Scientist: The target is the transcriptional activator of the cad operon from Vibrio ishigakensis: MKNQKVQFRIDEWLFVPYEDKFILHGETIVIDNRLSKLFHFLCENPDIVFSRDELINEVWNGSILSDQVITQAIFELRKILKQHGNHPYGYIVTVPKRGYKLDATVERIIEPAKGLLRVSSKKKSSSNC

The starting design is a 63-residue minibinder: SDKKLIDEAIYKLENGESVYDVFERYFKKLDKYKSAFFSYMEENDEEDKDVLISFLKKIRKEQ

In silico complex, binder last:
């Protein structure tokens, strides 16, 4: 396992996948590891549409999950993000007949073992091409 | 009764309340419908609110 610890900023949200948590306005929200793995994958792949089967294979190596579990995980993530956010737009978008995508500007932050955070900004690019 | 809870949930959804707030509030007592709801969502790729409204109306007719 790498010593590098990645974090993601989306608007006011800070997502810390290696600790299974969100931070928003100084408040810590611990989430289920299965939800954390799913959101981590989406944060690494913003604006890319994934089918339910692709998510099962990429996030959990195809083990044991039904499509119903994916749908529930997406619903629970949306609930958490809405519970504390006040933005009019949803982050996790259902793309009819194709699957889901994370529709957000995601700032990937690589945390050194100790000390200052370094920010690797990914600006939103044309995603519909 | 389930009828009353279902009717209240539909009303709140149609009047702008968050699908996630309504789900959290009402499915504590409607817990027996949770699995059916997520199965219903698999077959419907509309927005979560529209799917929940449609589902609640479906089970309401079965009351």
């Amino acid at each position: 396992m790498k010593n590098q610890k990645v974090q993601f900023r989306i608007d006011e949200w800070l997502f810390v996948p290696y600790e299974d948590k969100f931070i928003l306005h100084g408040e810590t929200i611990v989430i289920d590891n299965r939800l954390s793995k799913l959101f981590h994958f989406l944060c690494e792949n913003p604006d890319i549409v994934f089918s339910r089967d692709e998510l099962i294979n990429e996030v959990w190596n195809g083990s044991i999950l039904s499509d119903q579990v994916i749908t529930q995980a997406i619903f629970e993530l949306r609930k958490i993000l809405k519970q504390h956010g006040n933005h009019p737009y949803g982050y996790i978008v259902t793309v009819p007949k194709r699957g889901y995508k994370l529709d957000a500007t995601v700032e990937r932050i690589i945390e050194p073992a100790k000390g200052l955070l370094r920010v690797s900004s990914k600006k939103k690019s044309s995603s519909n091409c | 009764s389930d009828k009353k809870l279902i009717d209240e949930a539909i009303y709140k959804l149609e009047n702008g309340e968050s699908v996630y707030d309504v789900f959290e509030r009402y499915f504590k007592k409607l817990d027996k419908y949770k699995s059916a709801f997520f199965s219903y969502m698999e077959e419907n790729d509309e927005e979560d609110k529209d799917v929940l409204i449609s589902f609640l109306k479906k089970i309401r007719k079965e009351q």

Where do they meet?

Colleague: Mainly on a helical stretch of the target from D67 to Q83, with R52 and the P96/K97 loop nearby. The binder approaches chiefly with its second helix. Residues we name from R52 upward are the target's, and lower numbers are the binder's. Every structure and outcome here comes from a computed model of the interface, with nothing measured in a lab.

Scientist: The first step is S18D/F37Y/M41R/E42A. What do those residues touch?

Colleague: S18 has no steady contact, F37 rests on F75, M41 on T71 and F75, and E42 on D67 and Q68. Predicted binding is reduced, with no reliable pose. Arginine may suit the greasy F75 poorly, but no swap is isolated.

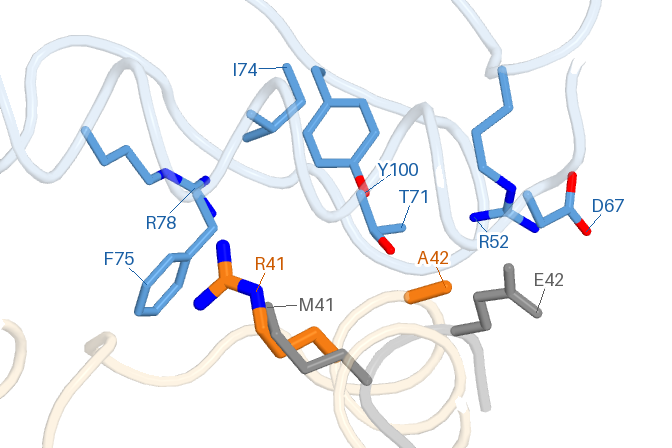
E42A and M41R near R52, D67, T71 and F75, with old side chains gray, new ones orange and target residues blue. The close-ups each come from a single predicted structure, whose polar contacts are dashed; the discussion ignores those that don't recur across predictions.

Scientist: Back on the starting design, what about F23K?

Colleague: F23 lies against F75. The modelled interface deteriorates sharply, and the binder finds no clear placement. A charged, flexible lysine probably cannot replace ring-on-ring packing.

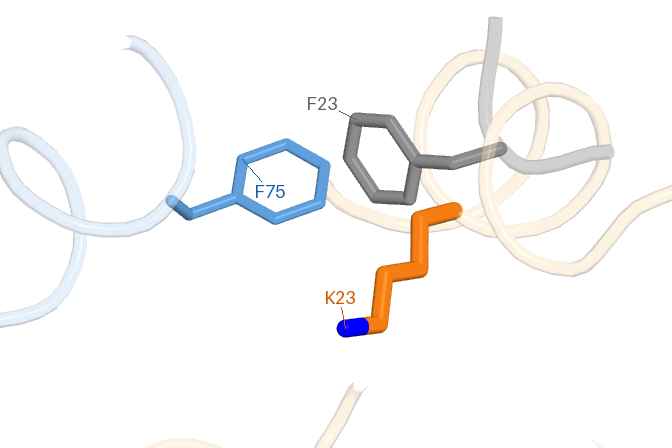
F23K beside target F75.

Scientist: And F37Y/S39P?

Colleague: F37 contacts F75, while S39 only grazes Q68. The pair is predicted to bind far worse, without a convincing pose. Proline may disrupt the second helix, though the tyrosine could also contribute.

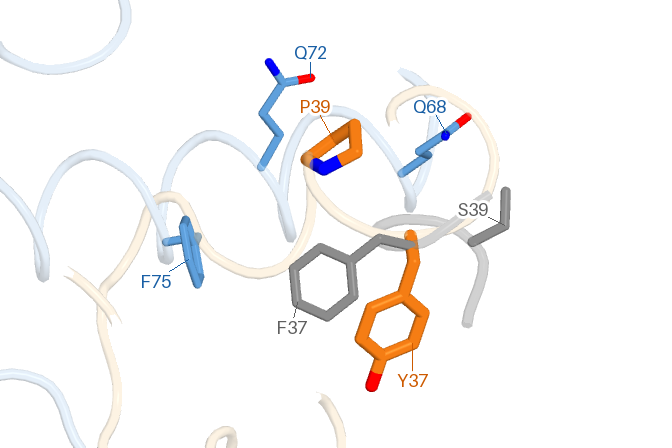
F37Y/S39P laid onto the earlier pose, with Q68, Q72 and F75.

Scientist: What does F23L/E42D do?

Colleague: F23 meets F75, and E42 lies along D67 and Q68, hydrogen bonding to the Q68 backbone. This is expected to reduce affinity greatly, and the pose becomes uncertain. Losing the ring or shortening the acid could each be responsible.

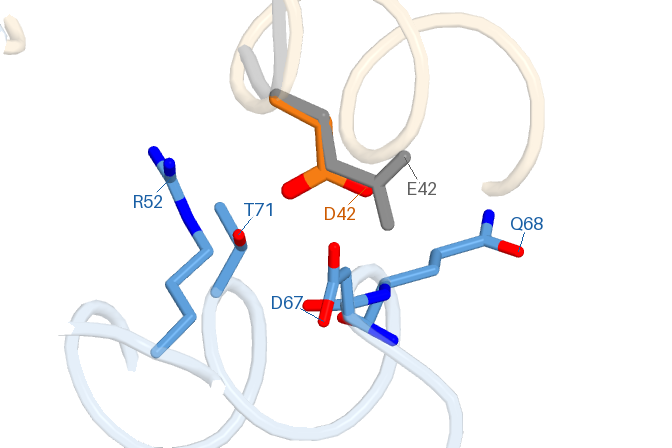
E42D laid onto the earlier pose, with R52, D67, Q68 and T71.

Scientist: Next is D45E, in the loop after the second helix.

Colleague: D45 touches P96 and hydrogen bonds to the K97 backbone. The modelled interface improves, making this the running best. E45 keeps both contacts and adds T94, plausibly because the extra methylene extends its reach.

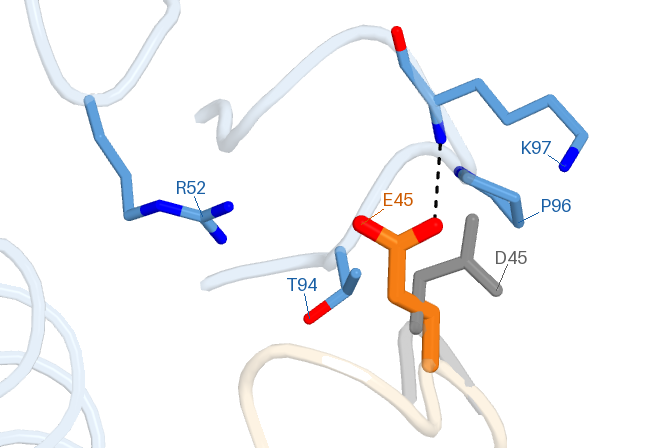
D45E with R52, T94, P96 and K97.

Scientist: On that background, S18Q/Y20R/F38H/E45G?

Colleague: S18 brushes K82, Y20 spans F75, R78, K79 and K82, F38 covers Q68, T71, Q72 and F75, and E45 holds the target's loop. Predicted binding is greatly reduced, with no dependable pose. Several anchors change together, so the blame cannot be divided.

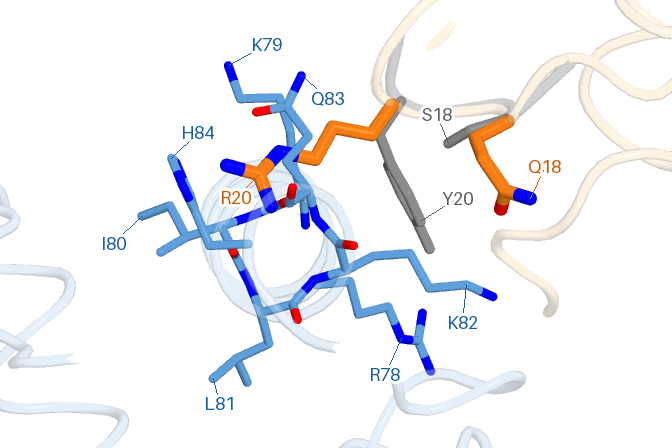
Y20R and S18Q laid onto the earlier pose, near R78, K79, K82 and Q83.

Scientist: What about F38L alone?

Colleague: F38 bridges from Q68, T71 and Q72 to F75. The variant is predicted to bind worse. Leucine keeps the other contacts but loses F75, suggesting that a smaller hydrophobe cannot span this patch.

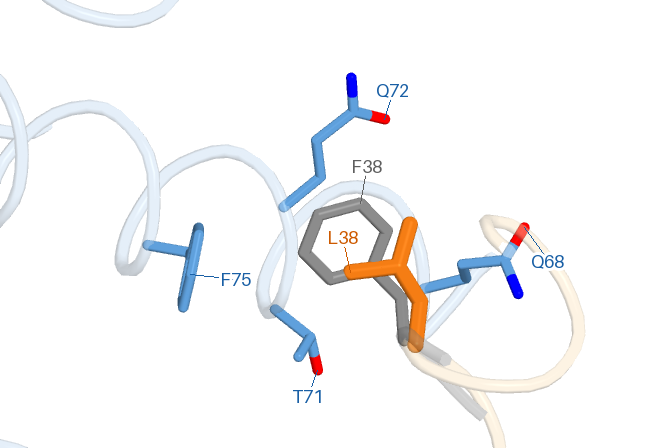
F38L with Q68, T71, Q72 and F75.

Scientist: How does E24D/K34V fare?

Colleague: In the running best, E24 only skims Q83 and K34 has no lasting contact. The step is expected to enhance affinity, and both swaps carry forward. D24 forms a salt bridge with K79 and a hydrogen bond with Q83, and Y20 now reaches Q83 too. The shorter acid seems better placed, although V34, still off the interface, may help indirectly.

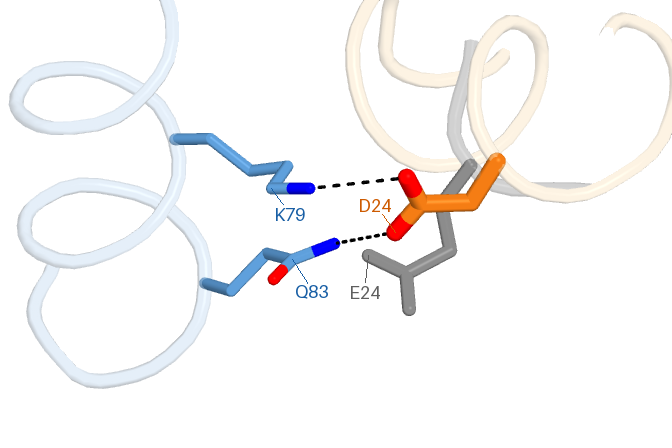
E24D with K79 and Q83.

Scientist: Then Y20Q/D24N/F38I/E42D?

Colleague: Y20 stretches from F75 to Q83, D24 pairs with K79, F38 lies between Q68 and F75, and E42 meets D67, Q68 and T71. The modelled interface deteriorates badly, leaving no trustworthy pose. Removing aromatic rings and the charge facing K79 probably costs too much at once.

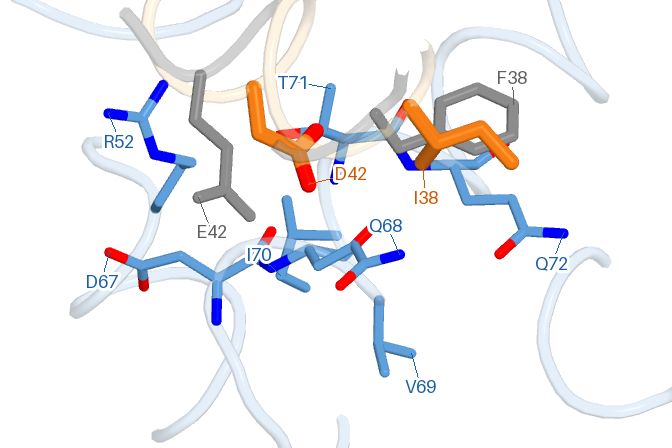
E42D and F38I laid onto the earlier pose, near R52, D67, Q68, T71 and Q72.

Scientist: And D24P/F37H/M41I/E45K?

Colleague: D24 engages K79 and Q83, F37 and M41 flank F75, and E45 reaches T94, P96 and K97. Predicted binding is much reduced, and no firm pose emerges. A helix proline and a lysine near K97 are both plausible liabilities, though neither is tested alone.

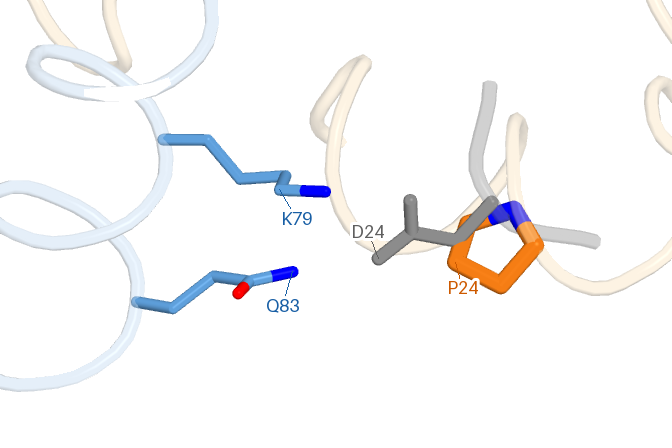
D24P laid onto the earlier pose, with K79 and Q83.

Scientist: What happens with V19M?

Colleague: V19 makes only glancing contact with F75. The swap is expected to reduce affinity substantially. M19 does pack against F75, and E47 gains contact there and a salt bridge with R78. However, E42 loses its packing on Q68, E45 on T94, and D48 on F75. The longer side chain may nudge the binder out of position.

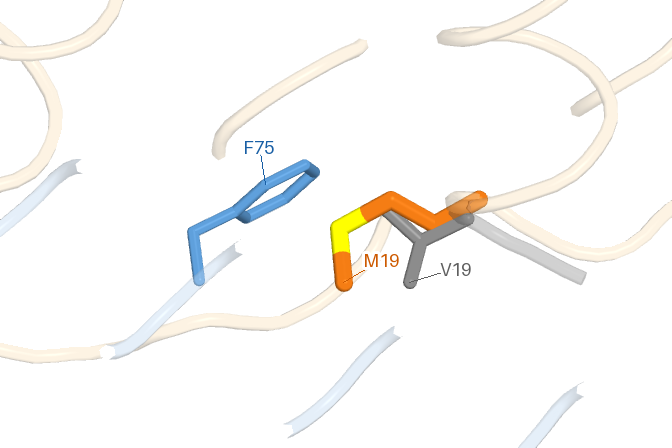
V19M beside target F75.

Scientist: What about Y20R by itself?

Colleague: Y20 lies across F75, R78, K79, K82 and Q83. This variant is predicted to bind far worse and has no settled pose. Tyrosine can pack against the hydrocarbon stems of those basic residues, whereas arginine likely meets repulsion from their charges.

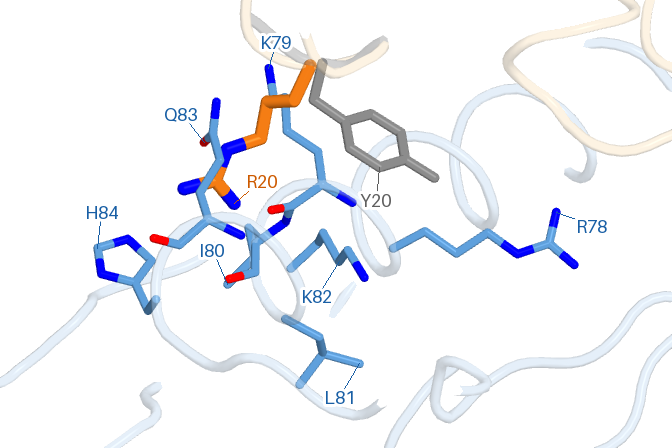
Y20R laid onto the earlier pose, near R78, K79, K82 and Q83.

Scientist: And F38Q?

Colleague: F38 sits against Q68, T71, Q72 and F75. The modelled interface deteriorates severely, with no credible placement. Despite the polar neighbours, this spot appears to need a broad nonpolar ring, consistent with the leucine result.

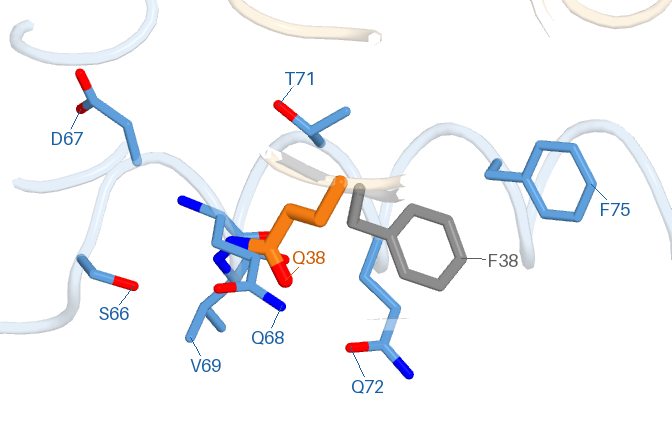
F38Q laid onto the earlier pose, with Q68, T71, Q72 and F75.

Scientist: Now F23Y/K32Q/S35N/E42A.

Colleague: F23 leans on F75, K32 has no stable contact, S35 hydrogen bonds to Q68, and E42 touches D67, Q68 and T71. Predicted binding is improved, giving a new running best. Y23 keeps F75, Q32 stays clear of the target, and N35 packs against Q68. A42 touches D67 and hydrogen bonds to R52 through its backbone. Removing an acid beside D67 may help, but the credit is shared, and E42A was also part of the first step's loss.

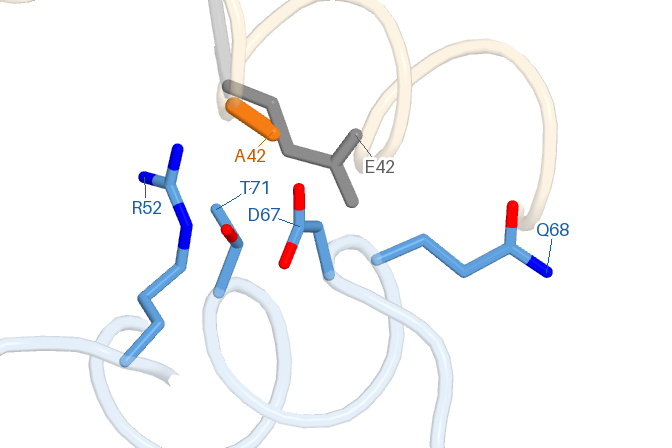
E42A with R52, D67, Q68 and T71.

Scientist: What does E46G do?

Colleague: E46 is a loop residue with no steady target contact. The variant is predicted to bind better, so it carries forward. G46 makes no contact either, while F38 trades packing on T71 for a backbone hydrogen bond. Glycine might relax the loop, but the contacts do not really explain the gain.

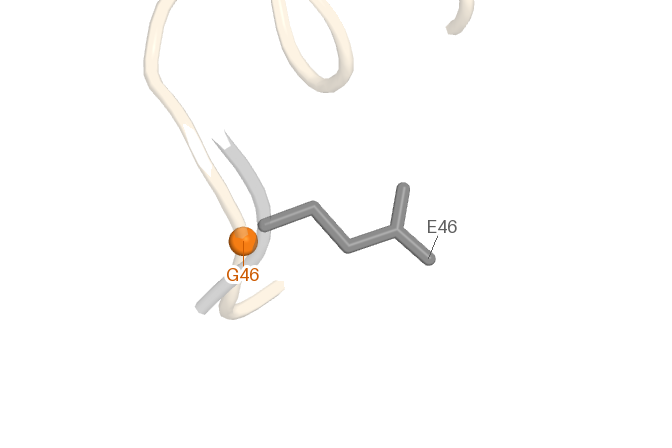
E46G, with no target residue close enough to be drawn.

Scientist: And D24T?

Colleague: D24 has its salt bridge to K79 and hydrogen bond to Q83. Predicted binding is greatly reduced. T24 loses both and touches Q68, well along the target helix, which suggests that the binder shifts without that charge pair.

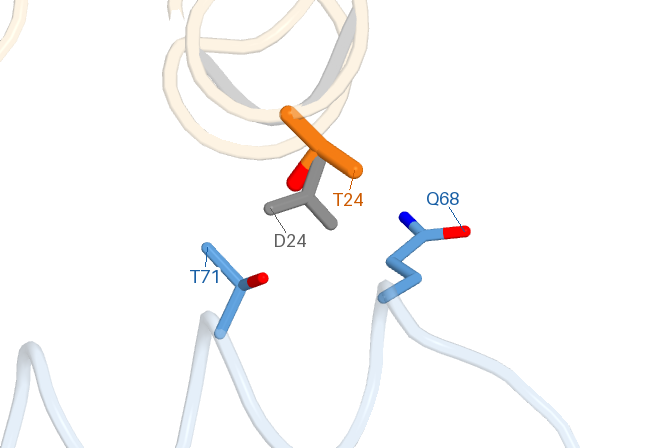
D24T near Q68 and T71, with the old binder laid onto the new pose.

Scientist: Which design is best overall?

Colleague: The one carrying F23Y/E24D/K32Q/K34V/S35N/E42A/D45E/E46G. It has a confidently modelled interface and is predicted to bind far better than the start: SDKKLIDEAIYKLENGESVYDVYDRYFKKLDQYVNAFFSYMAENEGEDKDVLISFLKKIRKEQ

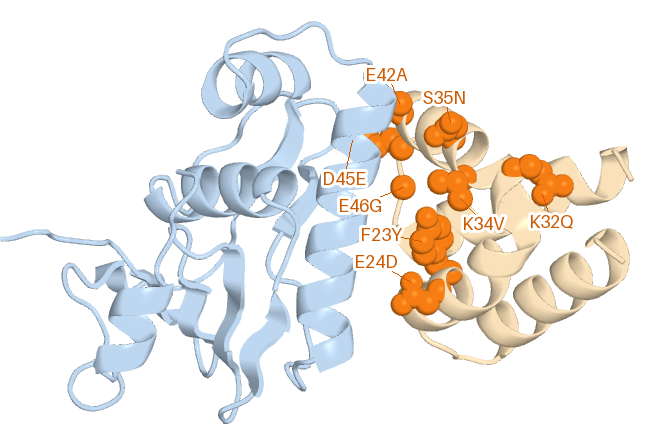
The final complex, with the target pale blue, the binder pale orange and side chains that differ from the start as orange spheres.

Scientist: So what does this target want from a binder?

Colleague: The predictions favor a nonpolar cluster around F75, with tyrosine at binder position 20, an aromatic ring at 23 and phenylalanine at 38. F37, M41 and a compact V19 complete it, though the first two are never swapped alone. Acids suit the rim: D24 facing K79 and Q83, E45 reaching the K97 backbone, and the unchanged D48 pairing with R78. Alanine is accommodated at 42, and glycine is favored at 46.

The predictions argue against positive charge at 20 or 23, a smaller or polar residue at 38, a longer side chain at 19, and losing the acid at 24. Prolines in the second helix also look risky, though they appear only in combined swaps.